Editing a nanobody against a bacterial DUF2917 domain-containing protein

The target was a bacterial DUF2917 domain-containing protein, or possibly one domain of it: MSIDAHPGKAPLAPPAPRAWGSLVADRQTSQVLRLVLADRSVSFPIGELKRWEHIAGGQESLIIQTSREIVTVEGQHLTEVRQALDDVRLCELRSPATKATARTGPVVRRITIEPA

The starting binder was a nanobody (VHH) of 125 residues: QVQLQESGGGLVQPGGSLRLSCAASGFTFSSYDMSWVRQAPGEGREWVSYIRSSGSTTYYADSVKGRFTIARDNVKNTLYLLMDSLKSDDTAVYYCARSQSTLPVPRILSLYDVWGQGTQVTVSS

Here is the predicted structure of the unmutated complex.
Amino acid sequence: MSIDAHPGKAPLAPPAPRAWGSLVADRQTSQVLRLVLADRSVSFPIGELKRWEHIAGGQESLIIQTSREIVTVEGQHLTEVRQALDDVRLCELRSPATKATARTGPVVRRITIEPA
Amino acid sequence: QVQLQESGGGLVQPGGSLRLSCAASGFTFSSYDMSWVRQAPGEGREWVSYIRSSGSTTYYADSVKGRFTIARDNVKNTLYLLMDSLKSDDTAVYYCARSQSTLPVPRILSLYDVWGQGTQVTVSS
């Protein structure tokens, strides 16, 4: 009989990050939504997100009203992003240029922030 | 069938005025935010002015603020653009456009789902 002198230590690697954003862990809620733009990042406390509207179709938009700005997300397959907002699990959304069309899942083409 | 039809364009001298109209049909006009958008020769479309569905709030591009007035008549299903103090830079085709958003995001042109055919405005230099 051998005794294992090293307790199990093979933690799973974290899942590969999503190109479009990040969620908090299961059973947790996000405290901020961070928008990562080409030249800056903008964070909104979750309490500042007042409502959002997903317009589906060939050109999709997710429009997020905050206390002082309106955020427009243009892209495709944005249902998962909207659901992450609904579940208070979206903590980061990124606006790099689309590099290649994702086979599935969200593609974010542009994030625009305008005064309300 | 959903339609927008612009009218009232024409040739005018600098400093002159024009009133554009846009007749809407085939949808509940009073439920939609509306914009005027213009396109000068060889250029992309440029948002000009936006009005909320009730008419309570109006927005203008900086280039036209103080000179242009947007209005709507929800009984006659008509959108208007009153243009004063016209300049040569205002020469363009002017379009009436319906927003499919319930939030005011006037500069996001991909959110306009119905467009008119346009009316030409020419300001002589």
């Amino acid at each position: 009989m051998s005794i294992d002198a090293h307790p199990g230590k093979a933690p799973l690697a974290p899942p590969a990050p999503r190109a479009w954003g990040s969620l908090v862990a299961d059973r947790q809620t996000s405290q901020v939504l961070r928008l990562v733009l080409a030249d800056r990042s903008v964070s909104f406390p979750i309490g500042e997100l007042k409502r959002w509207e997903h317009i589906a179709g060939g050109q999709e938009s997710l429009i997020i009203q905050t206390s002082r700005e309106i955020v427009t997300v243009e892209g495709q397959h944005l249902t998962e992003v909207r659901q992450a907002l609904d579940d208070v699990r979206l903590c980061e959304l990124r606006s790099p240029a689309t590099k290649a069309t994702a086979r599935t899942g969200p593609v974010v083409r542009r994030i625009t922030i305008e005064p309300a | 069938q959903v339609q927008l039809q612009e009218s009232g364009g024409g040739l005018v001298q600098p400093g002159g005025s024009l009133r554009l109209s846009c007749a809407a049909s085939g949808f509940t006009f009073s439920s939609y935010d509306m914009s005027w958008v213009r396109q000068a020769p060889g250029e992309g479309r440029e948002w000009v002015s936006y009005i909320r569905s009730s008419g309570s709030t109006t927005y203008y591009a900086d280039s036209v603020k103080g000179r242009f007035t947007i209005a709507r008549d929800n009984v006659k299903n008509t959108l208007y653009l009153l243009m004063d103090s016209l300049k040569s830079d205002d020469t363009a085709v002017y379009y009436c456009a319906r927003s499919q958003s319930t939030l005011p995001v006037p500069r996001i042109l991909s959110l306009y789902d119905v467009w008119g055919q346009g009316t030409q405005v020419t300001v002589s230099s």

The site lay on the target's beta strands. It combined the hydrophobic side chains of Ile55, Ile63 and Ile70 with polar ones such as Gln65, Thr72 and Thr112, the basic Arg51, and the acidic Glu53, Glu74 and Glu114. The nanobody met this surface with its CDR3 loop, where every edit was made. Residues are numbered sequentially along each chain, not by an antibody scheme.

All structures and all changes in binding described here were computed, and none was checked by experiment. Each variant was made from and compared with the current lead, the best design up to that point, which at first was the starting nanobody.

1. L111H put histidine in place of binder Leu111, which rested against target Ser61 and Ile63. Predicted affinity decreased sharply. The variant could not be placed reliably on the target, so its contacts were unknown. A polar ring was probably a poor substitute for leucine beside the hydrocarbon side chain of target Ile63.

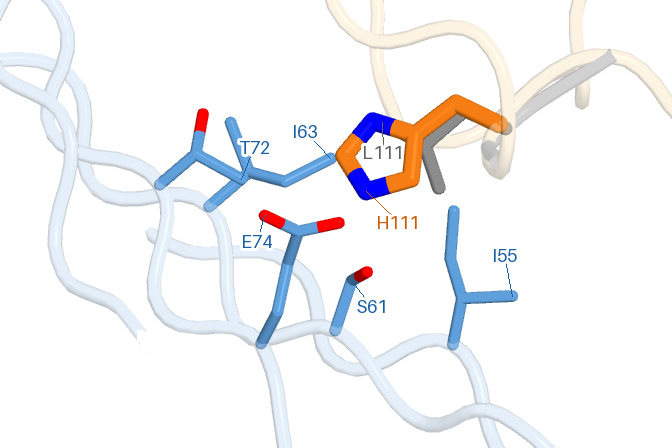
L111H laid onto the earlier design's pose, with the old side chain gray, the new one orange, and target residues including Ser61 and Ile63 blue. Here and below, any dashes link polar atoms that lie close in one sampled model; the text counts only contacts that most of the models share.

2. Binder Gln100 lay against target Ile55, and Q100R exchanged it for arginine. The variant scored about level with the current lead and was not kept. Arg100 preserved the Ile55 contact and added a hydrogen bond to the backbone of target Ala56. That bond may have done little more than replace one with water.

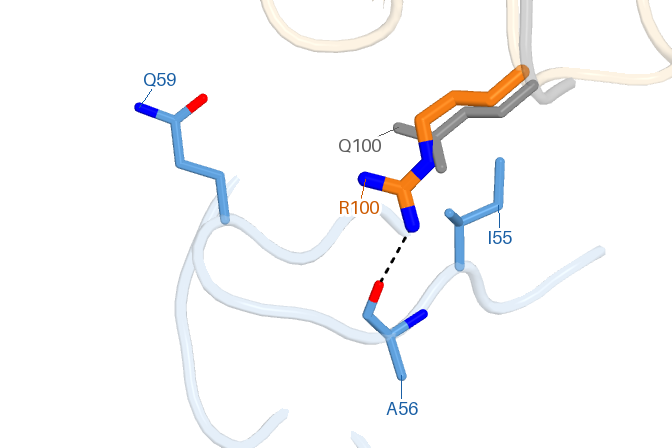
Q100R beside target Ile55, Ala56 and Gln59.

3. I108W introduced tryptophan at binder Ile108, which sat against target Thr72, Glu74 and Thr112. The calculation strongly disfavored this edit. No dependable bound model emerged, but the likely difficulty was fitting a large, rigid indole ring into the space that isoleucine had occupied.

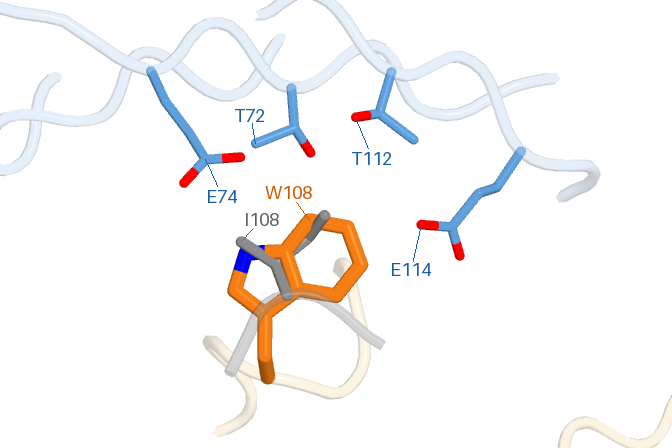
I108W with target Thr72, Glu74, Thr112 and Glu114.

4. I108K replaced the same isoleucine with lysine, bringing a positive charge to the position facing target Thr72, Glu74 and Thr112. This variant was a poorer predicted binder, and its placement was uncertain. Any attraction to Glu74 apparently failed to compensate for the loss of a compact nonpolar side chain.

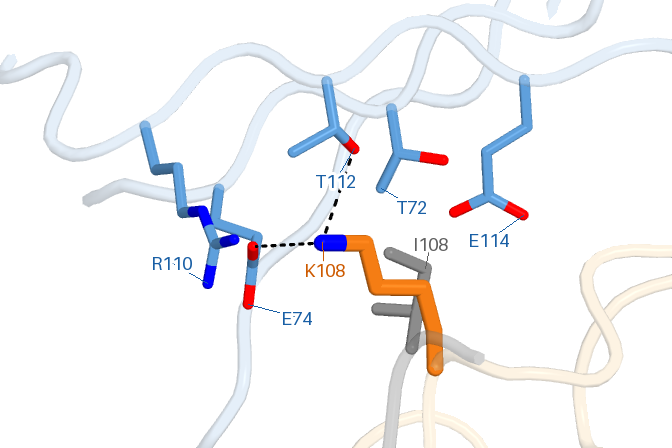
I108K near target Thr72, Glu74, Arg110 and Thr112.

5. T102R substituted arginine for binder Thr102, which hydrogen-bonded to target Arg51 and Glu53 and also held Glu53 through packing and a backbone hydrogen bond. The modelled interaction got weaker, with no trustworthy pose to inspect. Arginine probably could not reproduce the short-range bonds of the threonine hydroxyl, and target Arg51 may have repelled it.

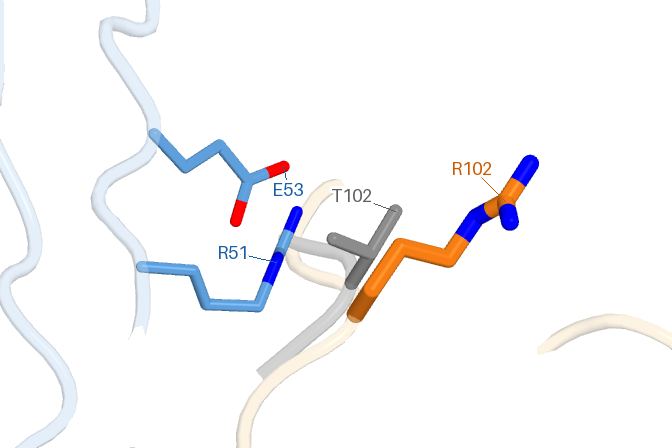
T102R next to target Arg51 and Glu53.

6. P106R placed arginine at binder Pro106, which had no consistent contact with the target. Predicted affinity increased greatly, and the variant became the current lead. Arg106 lay against target Glu114, formed a salt bridge and a backbone hydrogen bond with it, and hydrogen-bonded to the backbone of target Pro115. Elsewhere, binder Ser101 gained a hydrogen bond to target Glu53 and binder Arg107 a backbone bond to Glu114, while binder Val105 lost contact with target Ile70. Proline restricts the backbone and lacks an amide hydrogen, so its removal may have helped alongside the new charge.

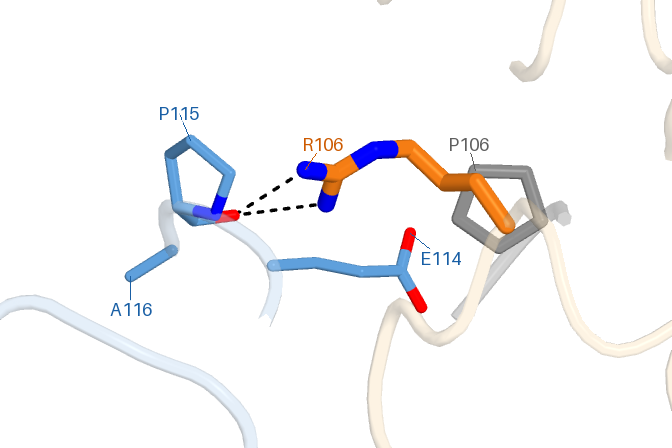
P106R with target Glu114, Pro115 and Ala116.

7. R106K changed the newly installed binder arginine, which engaged target Glu114 and Pro115, to lysine. Predicted affinity was essentially unchanged, and Arg106 stayed. Lysine gave up the packing against Glu114 but kept the salt bridge and the hydrogen bonds. This suggested that the earlier gain did not depend on arginine's guanidinium group in particular.

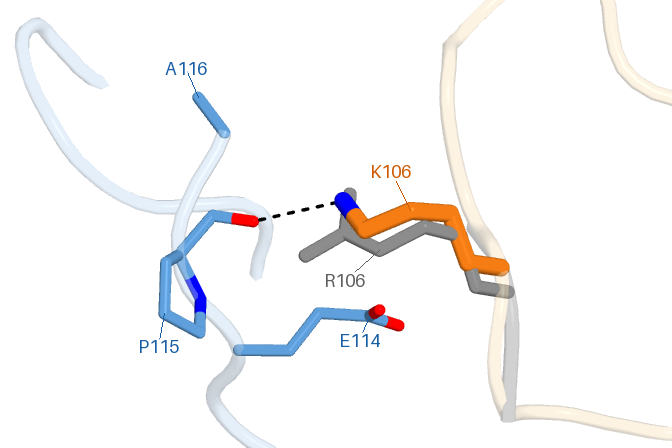
R106K with target Glu114, Pro115 and Ala116.

8. I108H brought histidine to binder Ile108, still in contact with target Thr72, Glu74 and Thr112. The variant scored far below the current lead. His108 kept those neighbors and even hydrogen-bonded to Glu74 and Thr112, but target Glu114 lost its packing with binder Arg106 and its backbone bond with binder Arg107. Accommodating the ring may have shifted the adjoining loop, at a cost that the new bonds did not repay.

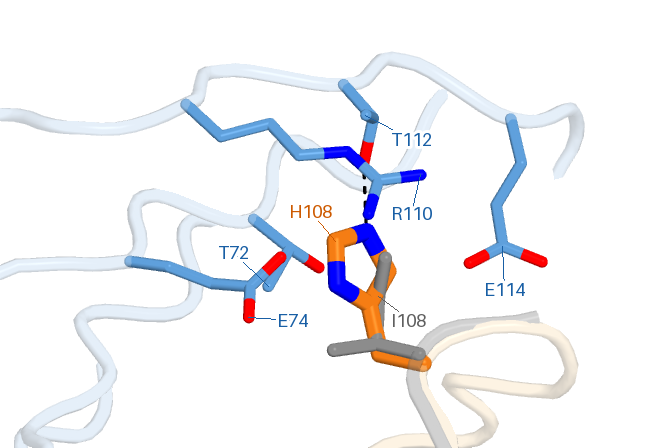
I108H among target Thr72, Glu74, Thr112 and Glu114.

9. In the current lead, binder Ser101 hydrogen-bonded to target Glu53, and S101R replaced it with arginine. The modelled interaction became much weaker, and the calculation did not settle on a bound arrangement. Although arginine can pair with glutamate, there may have been too little room here for so long a side chain.

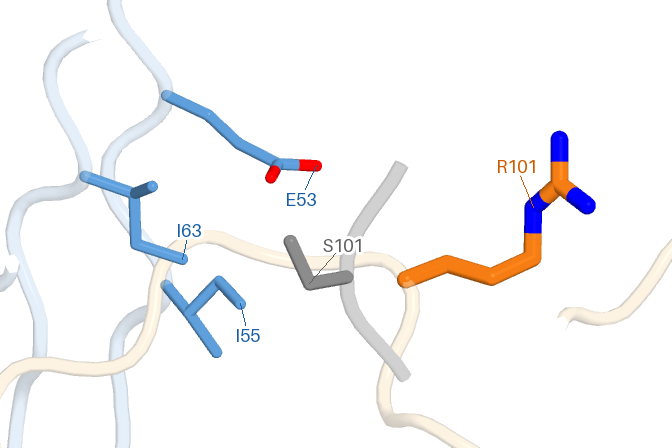
S101R laid onto the earlier design's pose, near target Glu53, Ile55 and Ile63.

10. S101I exchanged that serine, and its bond to target Glu53, for isoleucine. The result was a far poorer predicted binder that lacked a reliable pose. Target Ile55 and Ile63 were nearby, but any hydrophobic benefit was presumably outweighed by the missing hydroxyl, the added bulk, or both.

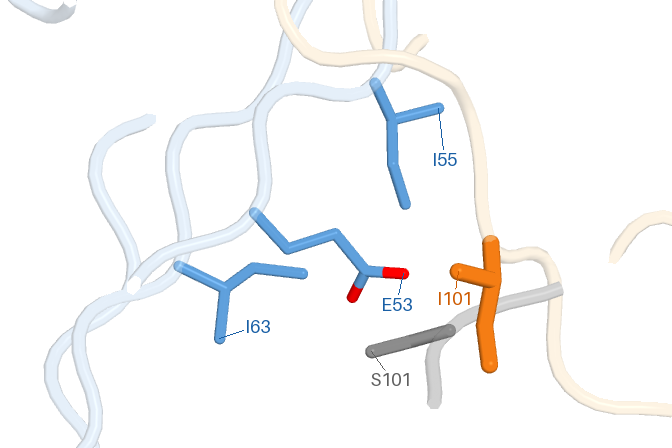
S101I superimposed on the earlier design's pose, with target Glu53, Ile55 and Ile63.

11. R107K put lysine at binder Arg107, which in the current lead met target Glu114 through packing, a salt bridge and a backbone hydrogen bond. The calculation had no real preference, so arginine was retained. Lys107 kept the packing and the backbone bond without the salt bridge. That bridge therefore seemed to add little, perhaps because binder Arg106 already paired with the same glutamate.

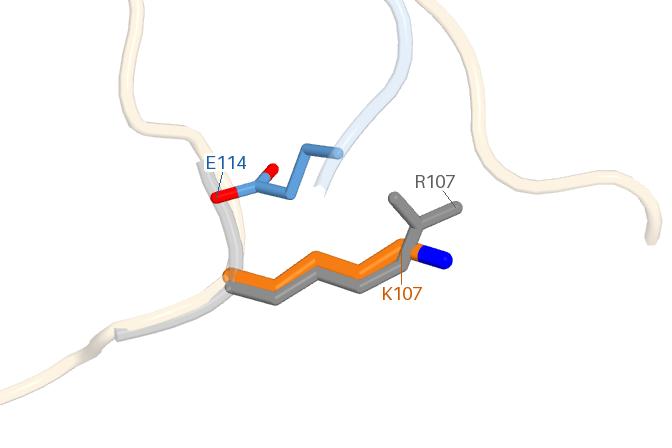
R107K beside target Glu114.

12. I108R set arginine where binder Ile108 touched target Thr72, Glu74 and Thr112. Predicted affinity decreased. Arg108 formed a salt bridge with Glu74 and lay against Thr72, Thr112 and target Arg110, which brought like charges close together. Binder Arg106 also stopped packing against target Glu114. Repulsion and extra length plausibly outweighed the salt bridge, a reminder to examine every charged neighbor before adding a charge.

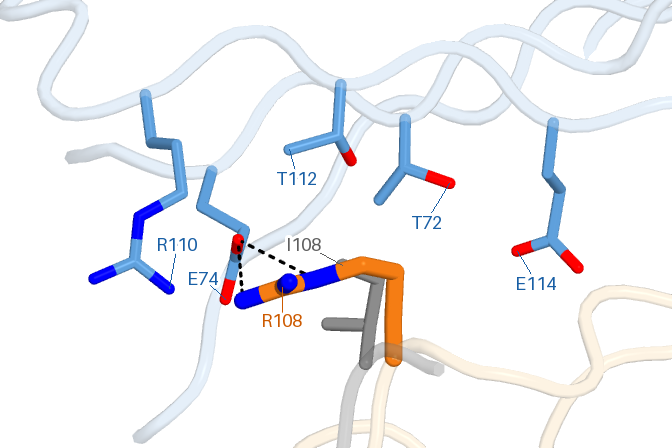
I108R among target Thr72, Glu74, Arg110 and Thr112.

13. Binder Leu103 nestled against target Arg51, Ile63 and Gln65, and L103W enlarged it to tryptophan. This variant was heavily disfavored by the calculation. Trp103 still touched Arg51 and Gln65 but no longer Ile63, and target Glu53 lost its hydrogen bond with binder Ser101 and its backbone bond with binder Thr102. The larger ring probably displaced this whole stretch of the loop.

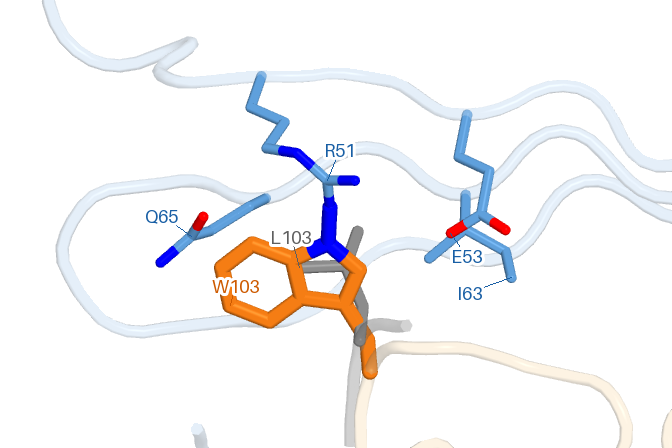
L103W with target Arg51, Glu53, Ile63 and Gln65.

14. S101M placed methionine at binder Ser101, the hydrogen-bond partner of target Glu53. Predicted affinity decreased steeply, and the complex could not be modelled with confidence. Charged, branched and flexible nonpolar replacements had now fared alike, which pointed to a need for serine's small size or its hydroxyl without separating the two.

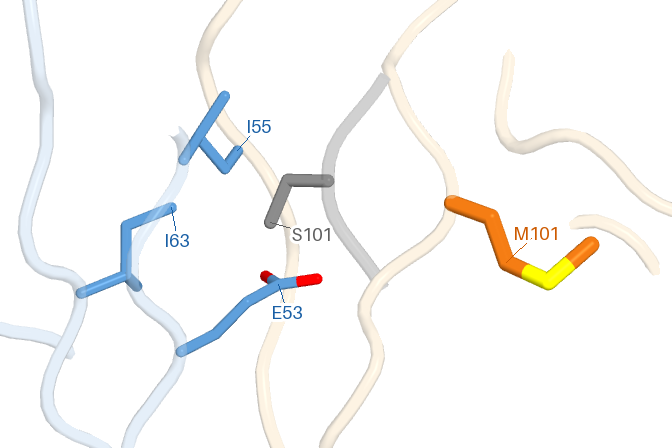
S101M overlaid on the earlier design's pose, near target Glu53, Ile55 and Ile63.

15. S110F introduced phenylalanine at binder Ser110, which had hydrogen-bonded to target Glu74 in the starting design but only grazed target Gln59 and Glu74 in the current lead. The variant was a much poorer predicted binder, with no well-defined pose. Such light contacts did not explain so large an effect, though an aromatic ring may have crowded this polar spot or altered the loop's shape.

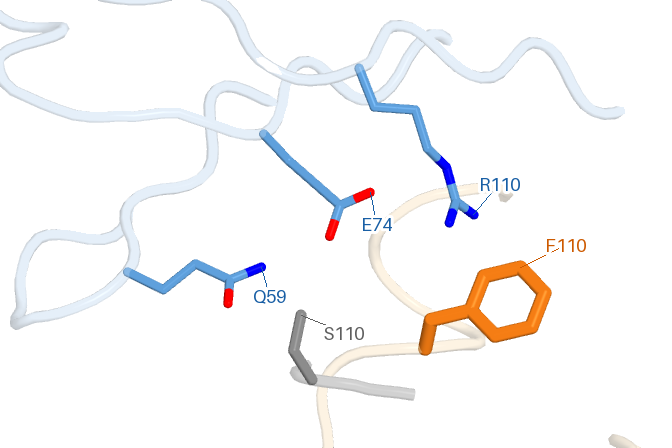
S110F laid onto the earlier design's pose, with target Gln59, Glu74 and Arg110.

16. V105L lengthened binder Val105, which leaned on target Ile63, to leucine. The modelled interaction got far weaker, and the binding geometry was left unresolved. Since both residues are hydrophobic, shape was the likely cause: leucine is larger and branches one carbon farther from the backbone.

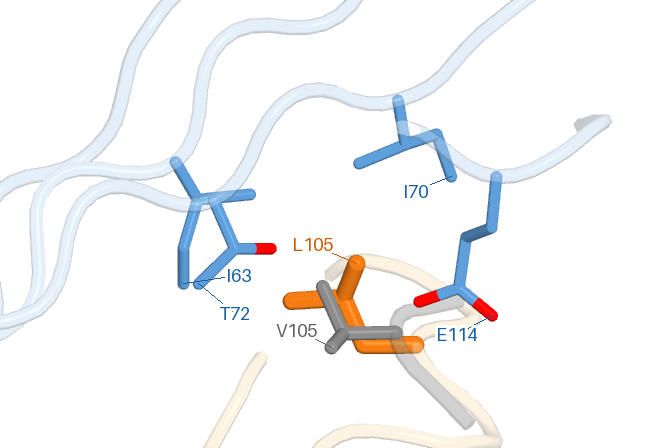
V105L near target Ile63, Ile70 and Thr72.

17. I108V shortened binder Ile108, lying against target Thr72, Glu74 and Thr112, to valine. The variant scored above the current lead and replaced it. Val108 touched the same target residues, while binder Arg106 lost its packing against target Glu114, so the contacts alone did not account for the gain. A smaller side chain with the same branching may have fitted with less strain, consistent with the predicted losses for tryptophan, lysine, histidine and arginine here.

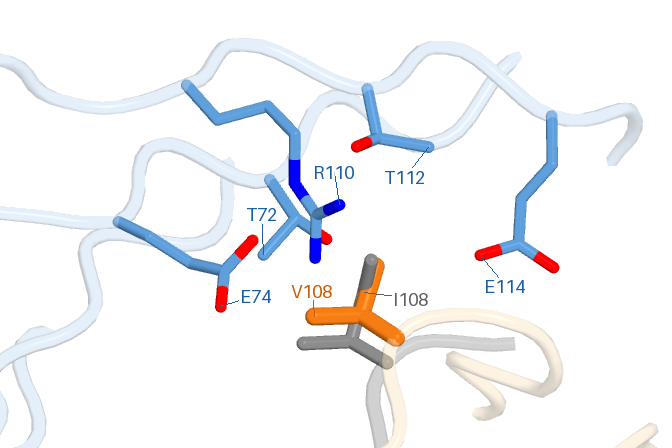
I108V with target Thr72, Glu74, Thr112 and Glu114.

The best design overall carried P106R and I108V. It was a far better predicted binder than the starting nanobody, and its interface was modelled with confidence.

Its sequence was: QVQLQESGGGLVQPGGSLRLSCAASGFTFSSYDMSWVRQAPGEGREWVSYIRSSGSTTYYADSVKGRFTIARDNVKNTLYLLMDSLKSDDTAVYYCARSQSTLPVRRVLSLYDVWGQGTQVTVSS

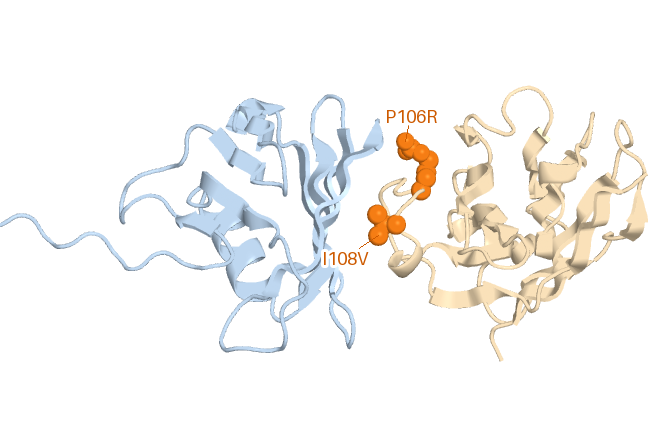
The whole final complex, with the target pale blue, the binder pale orange, and the side chains changed by P106R and I108V as orange spheres.

For this target, the predictions favored a CDR3 loop that combined closely fitted aliphatic side chains with polar bonds to the target's glutamates. On the binder, Leu103, Val105 and Leu111 covered target Ile63, and Pro104 lay on target Ile70. Binder position 108 did best with a compact nonpolar residue, valine ahead of isoleucine, against target Thr72, Glu74 and Thr112. Small hydroxyl residues were preferred to every replacement tried: binder Ser101 and Thr102 at target Glu53, with Thr102 also reaching target Arg51, and binder Ser110 at target Glu74.

Added positive charge was favored at binder position 106, where either arginine or lysine in place of proline paired with target Glu114 and bonded to it through the backbone. Binder position 107 accepted arginine or lysine, and position 100 glutamine or arginine. The predictions argued against extra bulk at binder positions 101, 103, 105, 108 and 110, against histidine at 108 or 111, and against long basic side chains at 101, 102 or 108, even with a target glutamate close by.